Interviewer: The target is the HTH dtxR-type domain-containing protein from Thermoplasmata, and the binder is a nanobody. What are the two sequences?

Designer: Both are numbered straight along the chain.
Target: MKKKTVEEYIEVIFSLQHGKEYAHTTDIAKEMNIKPSSVTEMLQKLDNDGFIEYHSYKGAKLTKRGEKIANELEMKHHTIEEFLIMLGVNEKNAKEDACEIEHHVSNETIEHLVHFIESFRKKDRRGQGIKEK
Starting nanobody: QVQLVESGGGLVQAGGSLRLSCAASGITLRTADSGWYRQAPGKERELVAGIISRNGRTYYADSVKGRFTISRDNAKNTVYLQMNSLKPEDTAVYYCAAKDLIGGFTLYWGQGTQVTVSS

Co-folded model of the target and the binder:
């Protein structure tokens, strides 16, 4: 099972759980634009691997292990998206590119990007640096 | 230093409206999950509304759905709560909250603004 596919499910489940305990299978299928039966098969695998707790009629809930991955992906996504916006990439492309790139970068790379962004924001707040979008 | 400053609270009659604002500094709301919480005397702080940075999806407590609307202006670095059809049970201190998704997921809180709904 490919890392990117696992991460995409974790991201979708994490997003759908905001304000509710479970991500329903039909909502996951709609969000990912795939068949509910394919979602059910994947949710069973993710449950077996310890990323989620799956209940056939409630849906999926991230485990602590799944939440850790979700939080790492959130940091990667927003760090990359913000960096691309700082470079002058429009918001639509920055968002789409960040969604793809986040699955293919190390935590080390992201840590360095976070430090760069934070340093740049301090200079920009004091009226120095590159103009924001 | 991160600061969240709420404004727009006050006294309003039942059925009325208020618009709360939360101006953020030291944190960029585009890369933060943000929201509103409230706490009535003698009760625990509860979620009112939130907005997810990644996709802009909003979510609400059942007690406020259809009456309250959360929104965000990234250019002004401000999050809003439009409160319509206010009821006495909406009386509480309203807190802005933001989780910095780049800065280690730190959750920041404002000092709160009082909303009082009279019957």
């Amino acid at each position: 099972m490919k890392k990117k596919t696992v991460e995409e499910y974790i991201e979708v489940i994490f997003s759908l759980q905001h304000g509710k305990e479970y991500a329903h299978t039909t909502d996951i299928a709609k969000e990912m634009n795939i068949k509910p039966s394919s979602v059910t098969e994947m949710l069973q695998k993710l449950d077996n691997d310890g990323f989620i707790e799956y209940h056939s009629y409630k849906g999926a809930k991230l485990t602590k292990r799944g939440e850790k991955i979700a939080n790492e992906l959130e940091m990667k996504h927003h760090t990359i998206e913000e960096f691309l916006i700082m470079l002058g990439v429009n918001e639509k492309n920055a968002k789409e590119d960040a969604c793809e790139i986040e699955h293919h970068v190390s935590n080390e790379t992201i840590e360095h990007l976070v430090h760069f962004i934070e340093s740049f924001r301090k200079k920009d707040r004091r009226g120095q640096g590159i103009k924001e979008k | 230093q991160v600061q969240l400053v709420e404004s727009g609270g006050g006294l309003v009659q039942a059925g009325g409206s208020l618009r709360l604002s939360c101006a953020a500094s030291g944190i960029t709301l585009r890369t933060a999950d943000s929201g509103w919480y409230r706490q009535a005397p003698g009760k625990e702080r509860e979620l009112v509304a939130g907005i997810i940075s990644r996709n802009g999806r909003t979510y609400y407590a059942d007690s406020v759905k259809g009456r309250f609307t959360i929104s965000r202006d990234n250019a002004k670095n401000t999050v809003y709560l439009q409160m319509n059809s206010l009821k006495p049970e909406d009386t509480a201190v309203y807190y802005c909250a933001a989780k910095d998704l780049i800065g280690g997921f730190t959750l920041y809180w404002g000092q709160g603004t009082q909303v009082t709904v009279s019957s």
All the structures and binding outcomes discussed here are computational predictions; none has been measured in a laboratory.

Interviewer: The first candidate makes two changes in CDR2: aspartate in place of Ser53 and glutamine in place of Arg57. What do the old residues do?

Designer: Ser53 only grazes the target's His78. Arg57 uses its side chain to hydrogen-bond to the backbone of the target's Ser15. With both changes, the candidate ranks lower than the starting design, which remains the running best. The model gives no dependable placement for the new side chains, so the pair can't be untangled here.

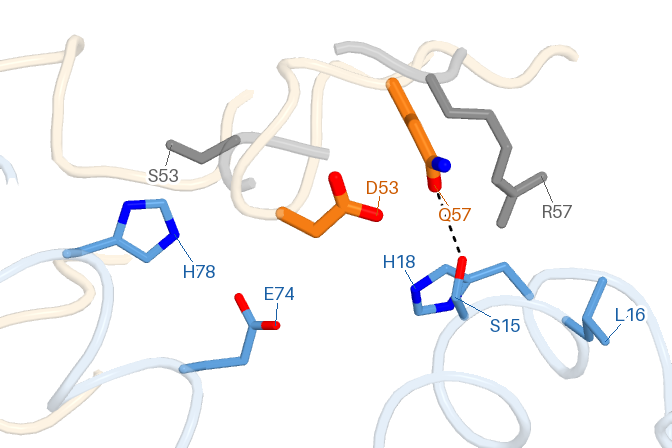
Close-up of glutamine in place of Arg57 and aspartate in place of Ser53, with old side chains gray, new ones orange, and the target's Ser15, Leu16, His18, Glu74 and His78 blue. Throughout, dashed lines are the polar contacts of just the one model drawn; the description keeps to bonds found in a majority of the models.

Interviewer: Then glutamine in place of Arg57 is tried alone, with Ser53 kept. Does that separate them?

Designer: Partly. The residue at stake is again the arginine that bonds to the backbone of the target's Ser15. This single change is also predicted to impair binding, so the running best stands. Again the new side chain has no reliable position. Glutamine is shorter and uncharged, so it probably offers this part of the target less. Whether aspartate at 53 does harm of its own stays open.

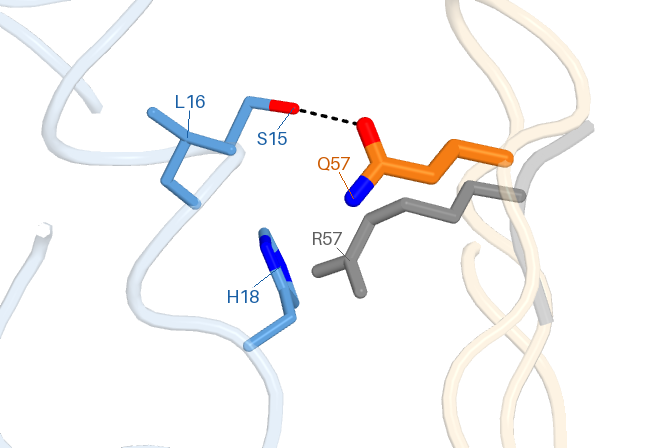
Close-up of glutamine in place of Arg57, with the target's Ser15, Leu16 and His18.

Interviewer: Next is CDR1, with serine in place of Thr31. What is the threonine touching?

Designer: It lies against the target's His78 and Glu82 and hydrogen-bonds to the target's Arg121. The change is computed to be favorable, and the candidate becomes the running best. Yet Ser31 keeps only the contact with His78. On paper that is a loss, so the contacts don't explain the gain.

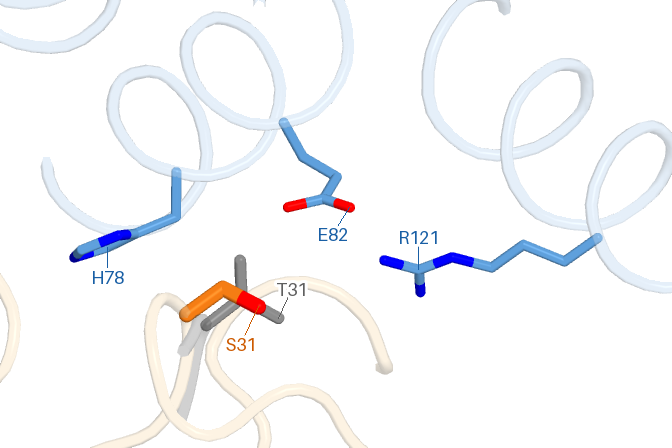
Close-up of serine in place of Thr31, with the target's His78, Glu82 and Arg121.

Interviewer: With Ser31 in place, the next candidate puts glutamate in place of Arg54 in CDR2. What does this arginine do?

Designer: A great deal. It forms salt bridges with the target's Glu11, Glu74 and Glu102, rests against Glu11 and His77, and hydrogen-bonds through its side chain to the backbone of Leu73. Its own backbone also bonds to the target's Lys95. Predicted affinity falls sharply with glutamate, and the running best is unchanged. No trustworthy pose emerges for Glu54. The likely reason is charge: a negative side chain replaces a positive one among acidic residues.

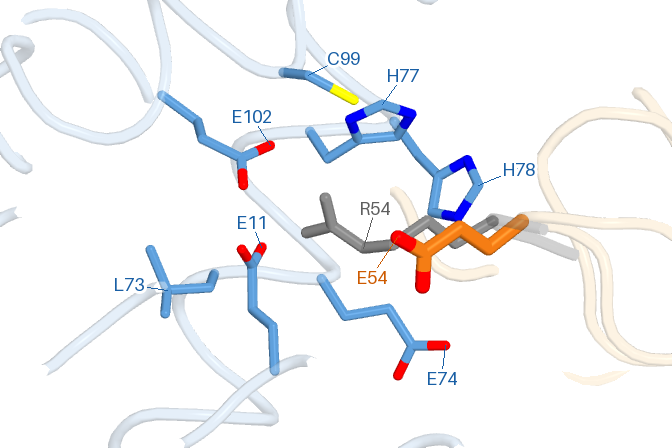
Close-up of glutamate in place of Arg54, with the target's Glu11, Leu73, Glu74, His77, His78, Cys99 and Glu102.

Interviewer: What about histidine in place of Arg54, which at least avoids a negative charge?

Designer: The same arginine contacts are at stake: the salt bridges to Glu11, Glu74 and Glu102, and the bond to the backbone of Leu73. This candidate also ranks far lower than the running best, which is kept. The model can't settle where His54 goes. Histidine is shorter and usually carries little positive charge, so it is probably a poor stand-in for arginine among these glutamates.

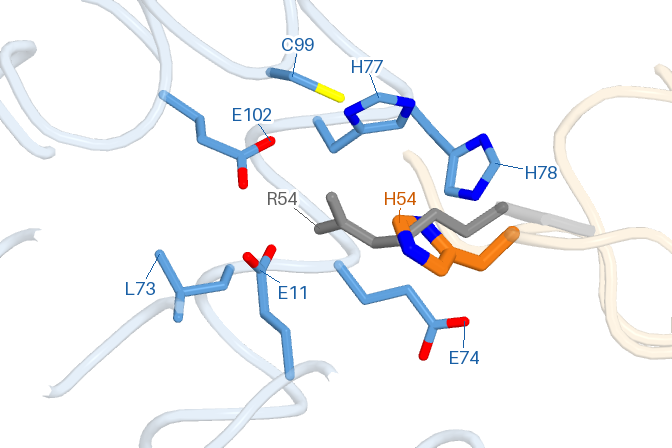
Close-up of histidine in place of Arg54, with the target's Glu11, Leu73, Glu74, His77, His78, Cys99 and Glu102.

Interviewer: Now two changes together: phenylalanine in place of Arg30 in CDR1, and asparagine in place of Tyr59 in CDR2.

Designer: Arg30 makes salt bridges with the target's Glu82 and Glu91 and lies along Glu81 and Ile85. Tyr59 rests on the target's His18. The pair is predicted to impair binding badly, so neither change is carried forward. Neither new residue is placed with confidence. Phenylalanine removes a positive charge facing acidic residues, which may matter, but nothing here divides the blame between the two positions.

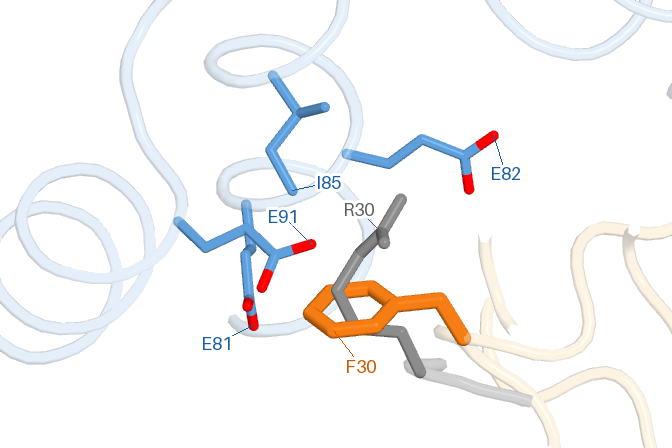
Close-up of phenylalanine in place of Arg30, with the target's Glu81, Glu82, Ile85 and Glu91.

Interviewer: Turning to CDR3, the next candidate has tryptophan in place of Leu101. What does the leucine contribute?

Designer: A contact with the target's His78. With tryptophan, predicted affinity rises, and this candidate becomes the running best. Trp101 reaches Phe14, Asn71 and Glu74 as well as His78. Elsewhere, the binder's Ser53 gains a hydrogen bond to His78, and Arg54 gains one to His77. A larger aromatic side chain probably covers more of this surface.

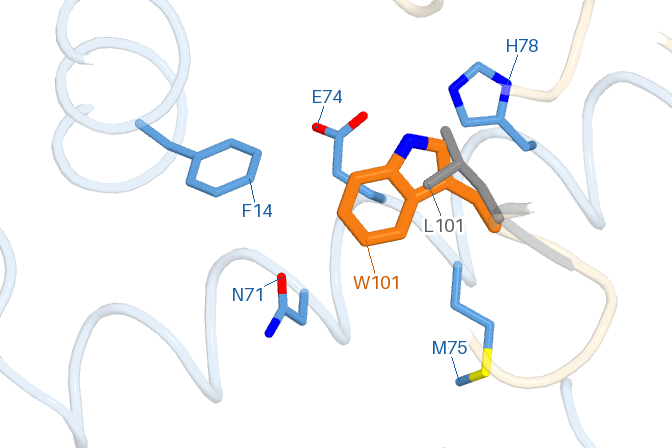
Close-up of tryptophan in place of Leu101, with the target's Phe14, Asn71, Glu74, Met75 and His78.

Interviewer: What about tryptophan in place of Tyr59, in CDR2?

Designer: Tyr59 sits against the target's His18 and Gly19, in a loop. The candidate ranks lower than the running best, so Tyr59 stays. Trp59 touches the same two residues, and the binder's Asp33 no longer lies close to the like-charged Glu74, which ought to help if anything. The contacts therefore leave the drop unexplained.

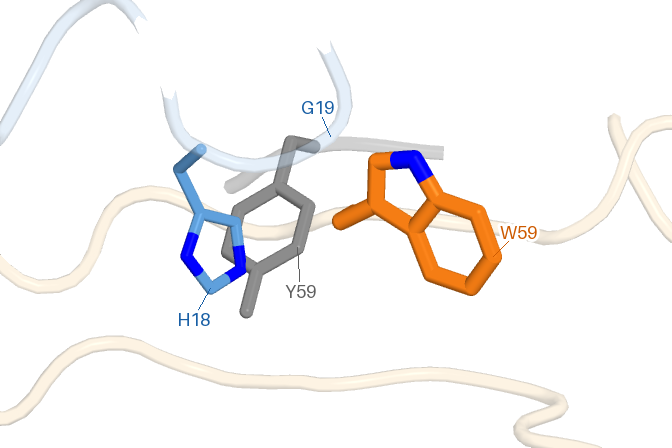
Close-up of tryptophan in place of Tyr59, with the target's His18 and Gly19.

Interviewer: The next candidate combines phenylalanine in place of Ile52, leucine in place of Arg54 and methionine in place of Ile102.

Designer: Ile52 lies against the target's Ser15 and His18. Arg54 holds its salt bridges to Glu11, Glu74 and Glu102. Ile102, in CDR3, nestles among His78, Thr79, Glu82 and Val114. Together the changes are computed to be strongly unfavorable, and the running best is retained. None of the new side chains has a dependable position. Leucine can't make salt bridges, so the loss of Arg54 is a plausible contributor, but the trial doesn't isolate it.

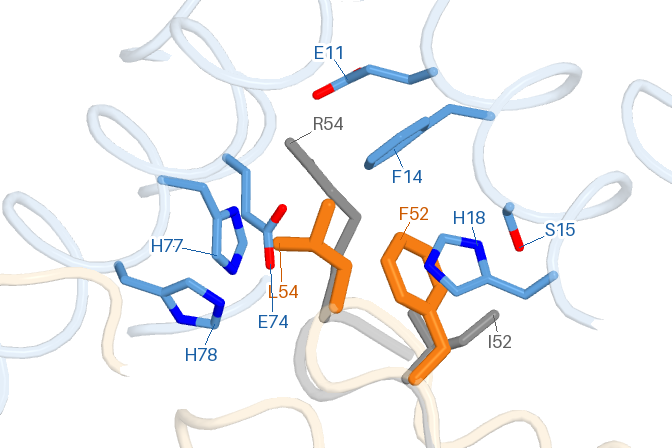
Close-up of leucine in place of Arg54 and phenylalanine in place of Ile52, with the target's Glu11, Phe14, Ser15, His18, Glu74, His77 and His78.

Interviewer: Methionine in place of Ile102 returns, now with tyrosine in place of Trp101. What do the old residues touch?

Designer: Trp101 covers the target's Phe14, Asn71, Glu74 and His78, while Ile102 contacts His78, Thr79, Glu82 and Val114. This pair is predicted to improve binding and becomes the running best. Tyr101 gives up Asn71 but keeps its other contacts; Met102 exchanges Val114 for Ile117. The binder's Lys99 gains a hydrogen bond to Asn71, while Arg54 loses its bond to the backbone of Leu73. Tyrosine keeps an aromatic ring at 101, which may be why the swap is tolerated, but the credit belongs to the pair.

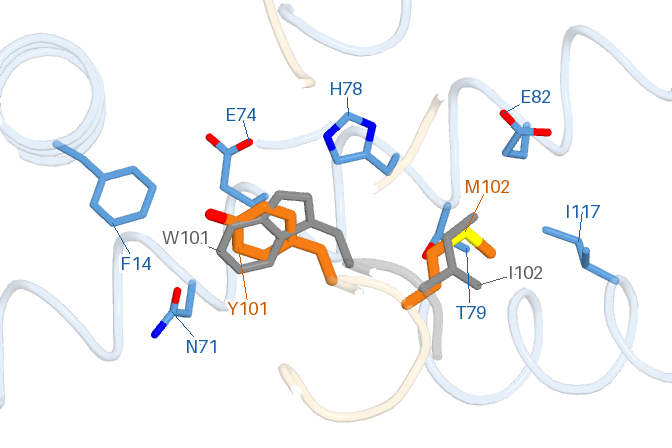
Close-up of tyrosine in place of Trp101 and methionine in place of Ile102, with the target's Phe14, Asn71, Glu74, His78, Thr79, Glu82 and Ile117.

Interviewer: Then tryptophan in place of Tyr101 comes back, with isoleucine in place of Phe105, also in CDR3.

Designer: Tyr101 rests on the target's Phe14, Glu74 and His78, and Phe105 on Asn71 and Met75. The candidate ranks lower, so both old residues stay in the running best. Trp101 recovers Asn71, but Ile105 loses Met75, Lys99 loses its hydrogen bond to Asn71, and Asp33 again sits near the like-charged Glu74. Any of these could matter, and neither change can be blamed alone.

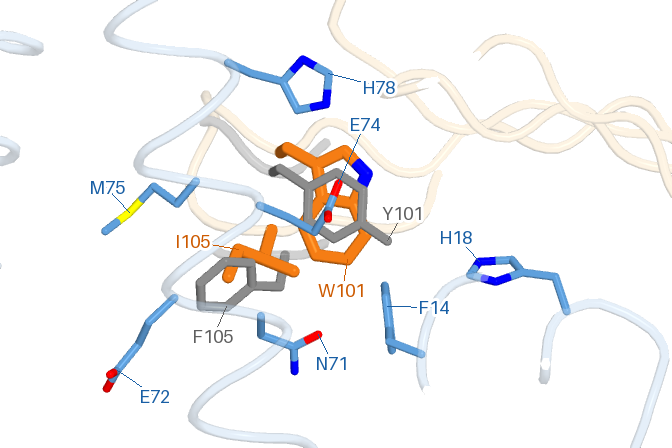
Close-up of tryptophan in place of Tyr101 and isoleucine in place of Phe105, with the target's Phe14, His18, Asn71, Glu72, Glu74, Met75 and His78.

Interviewer: Back in CDR2, what does tyrosine in place of Ser53 do?

Designer: Ser53 now hydrogen-bonds to the target's His78. With tyrosine, predicted affinity falls steeply, and the running best keeps its serine. The model finds no convincing position for Tyr53. Tyrosine is far bulkier than serine, so crowding is the likely problem.

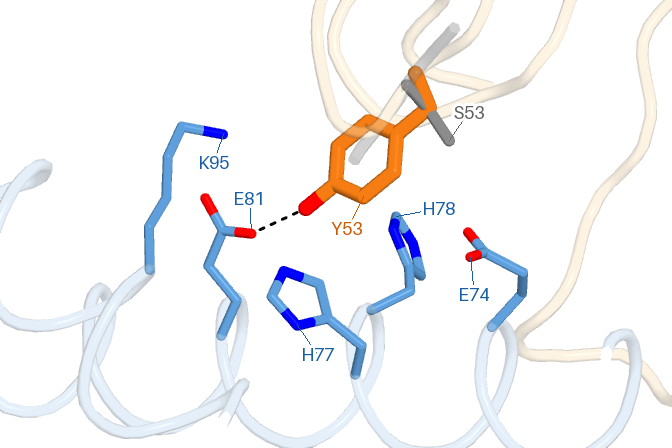
Close-up of tyrosine in place of Ser53, with the target's Glu74, His77, His78, Glu81 and Lys95.

Interviewer: Next are three changes between greasy side chains: leucine in place of Ile52, leucine in place of Met102 and isoleucine in place of Phe105.

Designer: Ile52 touches the target's Ser15 and His18; Met102 touches His78, Thr79, Glu82 and Ile117; Phe105 touches Asn71 and Met75. The set is computed to be favorable and becomes the running best. Leu52 and Ile105 keep their predecessors' contacts, while Leu102 retains only Thr79 and Glu82. Arg57 adds a side-chain bond to the backbone of His18, but Asp33 and Lys99 each lose a hydrogen bond. With gains and losses mixed, the contacts don't say which change helps.

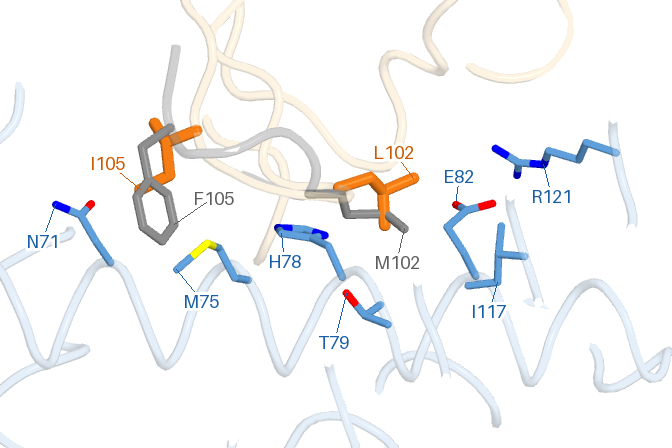
Close-up of leucine in place of Met102 and isoleucine in place of Phe105, with the target's Asn71, Met75, His78, Thr79, Glu82, Ile117 and Arg121.

Interviewer: Another candidate restores starting residues at three positions: threonine in place of Ser31, leucine in place of Tyr101 and phenylalanine in place of Ile105.

Designer: Ser31 contacts the target's His78, Tyr101 lies against Glu74, Met75 and His78, and Ile105 meets Asn71 and Met75. The combination ranks far lower, and the running best holds. No new side chain is placed reliably. Losing the aromatic ring at 101 may contribute, but the three changes can't be separated.

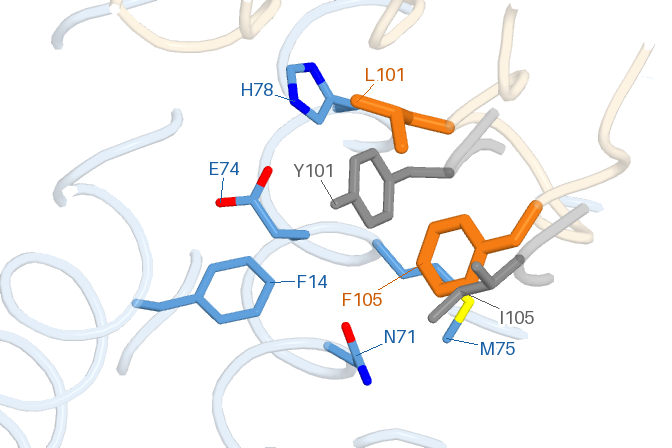
Close-up of leucine in place of Tyr101 and phenylalanine in place of Ile105, with the target's Phe14, Asn71, Glu74, Met75 and His78.

Interviewer: What of another change at 53, threonine in place of Ser53?

Designer: The hydrogen bond from Ser53 to the target's His78 is what's at stake. The change is predicted to impair binding, so serine remains. Thr53 merely lies against His78, without the hydrogen bond, and Arg30 loses its contact with Glu81. Threonine keeps the hydroxyl but is larger, so even modest extra bulk may be unwelcome here.

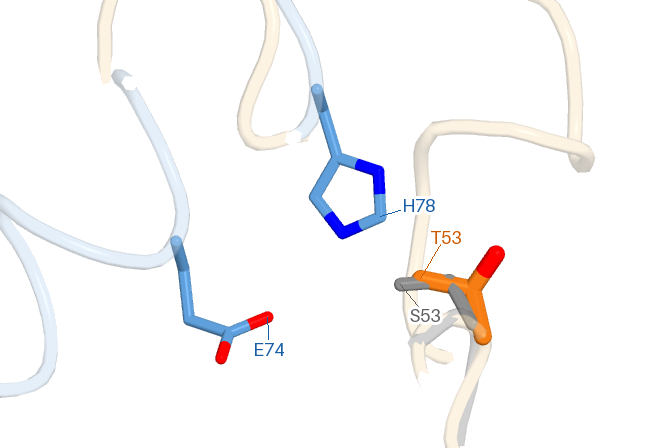
Close-up of threonine in place of Ser53, with the target's Glu74 and His78.

Interviewer: Now aspartate in place of Leu52, paired with histidine in place of Arg54.

Designer: Leu52 rests on the target's Ser15 and His18; Arg54 has its salt bridges to Glu11, Glu74 and Glu102. The pair is computed to be unfavorable, and the running best is unchanged. This time the model does place both. Asp52 hydrogen-bonds to Ser15 but leaves His18. His54 bonds to Glu74, and its backbone still bonds to Lys95, but the salt bridges are gone. That loss probably weighs against the pair, though aspartate's share is unknown.

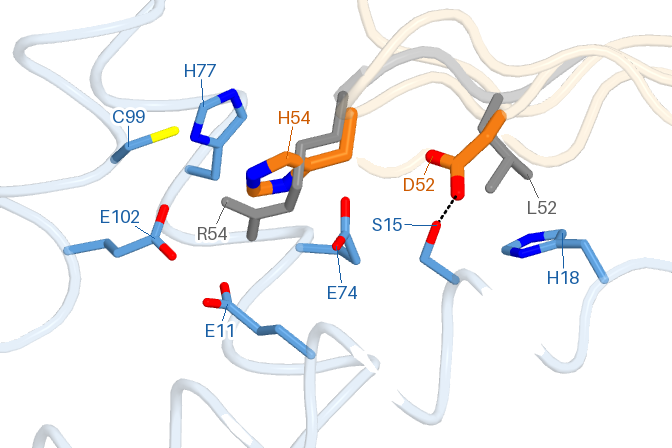
Close-up of histidine in place of Arg54 and aspartate in place of Leu52, with the target's Glu11, Ser15, His18, Glu74, His77, Cys99 and Glu102.

Interviewer: And glutamine in place of Arg57 together with lysine in place of Tyr101?

Designer: Arg57 hydrogen-bonds to the backbones of the target's Ser15 and His18 and touches Leu16, despite sitting near the like-charged Lys20. Tyr101 covers Glu74, Met75 and His78. Predicted affinity drops heavily, so neither change is kept. Gln57 still bonds to Ser15 but not His18. Lys101 gains a salt bridge with Glu74 and keeps His78, but loses Met75. The new salt bridge doesn't rescue the pair; how much each change costs is unclear.

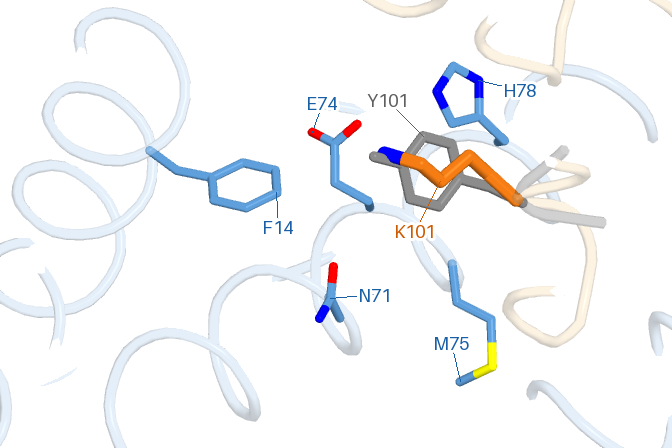
Close-up of lysine in place of Tyr101, with the target's Phe14, Asn71, Glu74, Met75 and His78.

Interviewer: What about glycine in place of Tyr101, on its own?

Designer: The tyrosine's contacts with the target's Glu74, Met75 and His78 are what's in play. This change ranks far lower than the running best, which stays as it is. The model has no confident placement at 101. Glycine has no side chain to cover that surface, which is the likely reason.

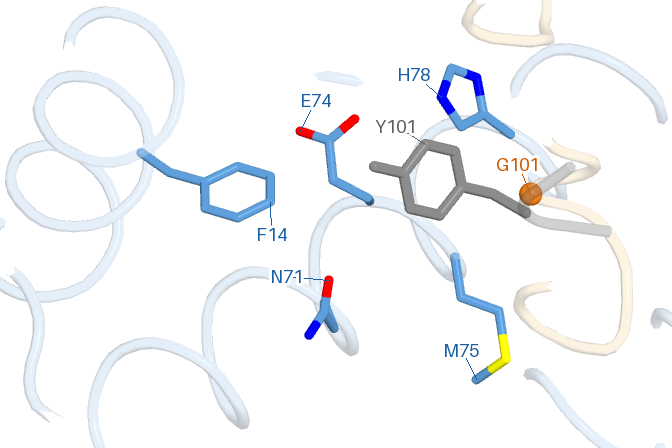
Close-up of glycine in place of Tyr101, with the target's Phe14, Asn71, Glu74, Met75 and His78.

Interviewer: Which design finishes as the overall best?

Designer: The one with leucine at 52 and 102 and isoleucine at 105, which also carries Ser31 and Tyr101. It is predicted to bind far better than the starting design, and its modelled interface is confident.
Final nanobody: QVQLVESGGGLVQAGGSLRLSCAASGITLRSADSGWYRQAPGKERELVAGILSRNGRTYYADSVKGRFTISRDNAKNTVYLQMNSLKPEDTAVYYCAAKDYLGGITLYWGQGTQVTVSS

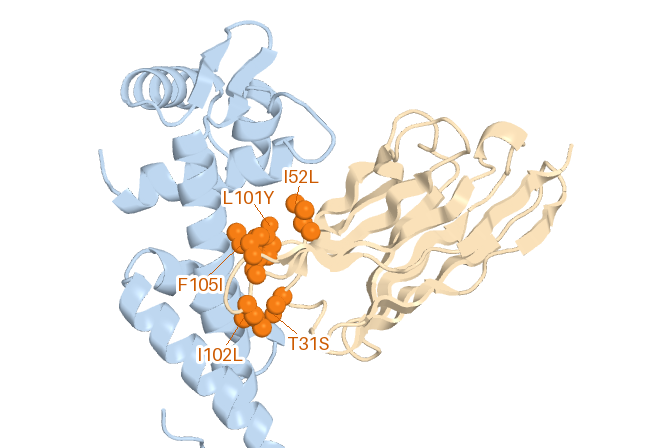
The whole final complex, with the target pale blue, the binder pale orange, and side chains that differ from the start shown as orange spheres.

Interviewer: So what does this target want from a binder?

Designer: The predictions favor a long, positive side chain at 54, set among the target's Glu11, Glu74 and Glu102. Glutamate and histidine each fare far worse there alone, and leucine does so within a combination. Arginine at 30 faces Glu82 and Glu91 in a similar way, but it is tested only alongside another change. Arginine at 57 is also favored over glutamine, perhaps for its bonds to the backbone of Ser15 and His18.

At 101, they favor a large aromatic side chain over Glu74 and His78. Tryptophan beats leucine, and glycine is very costly; tyrosine's edge over tryptophan appears only in combinations. At 53, small is favored: threonine and tyrosine both do worse than serine. Serine at 31 and tyrosine at 59 are preferred over threonine and tryptophan respectively, for reasons the contacts don't show.

Positions 52, 102 and 105 carry greasy side chains in the final design, but their best identities are known only from grouped changes. What to avoid is clearest at 54, where negative charge is strongly disfavored, then bulk at 53 and an empty 101. One loose end is the binder's Asp33, which still sits near the like-charged Glu74 and is never varied.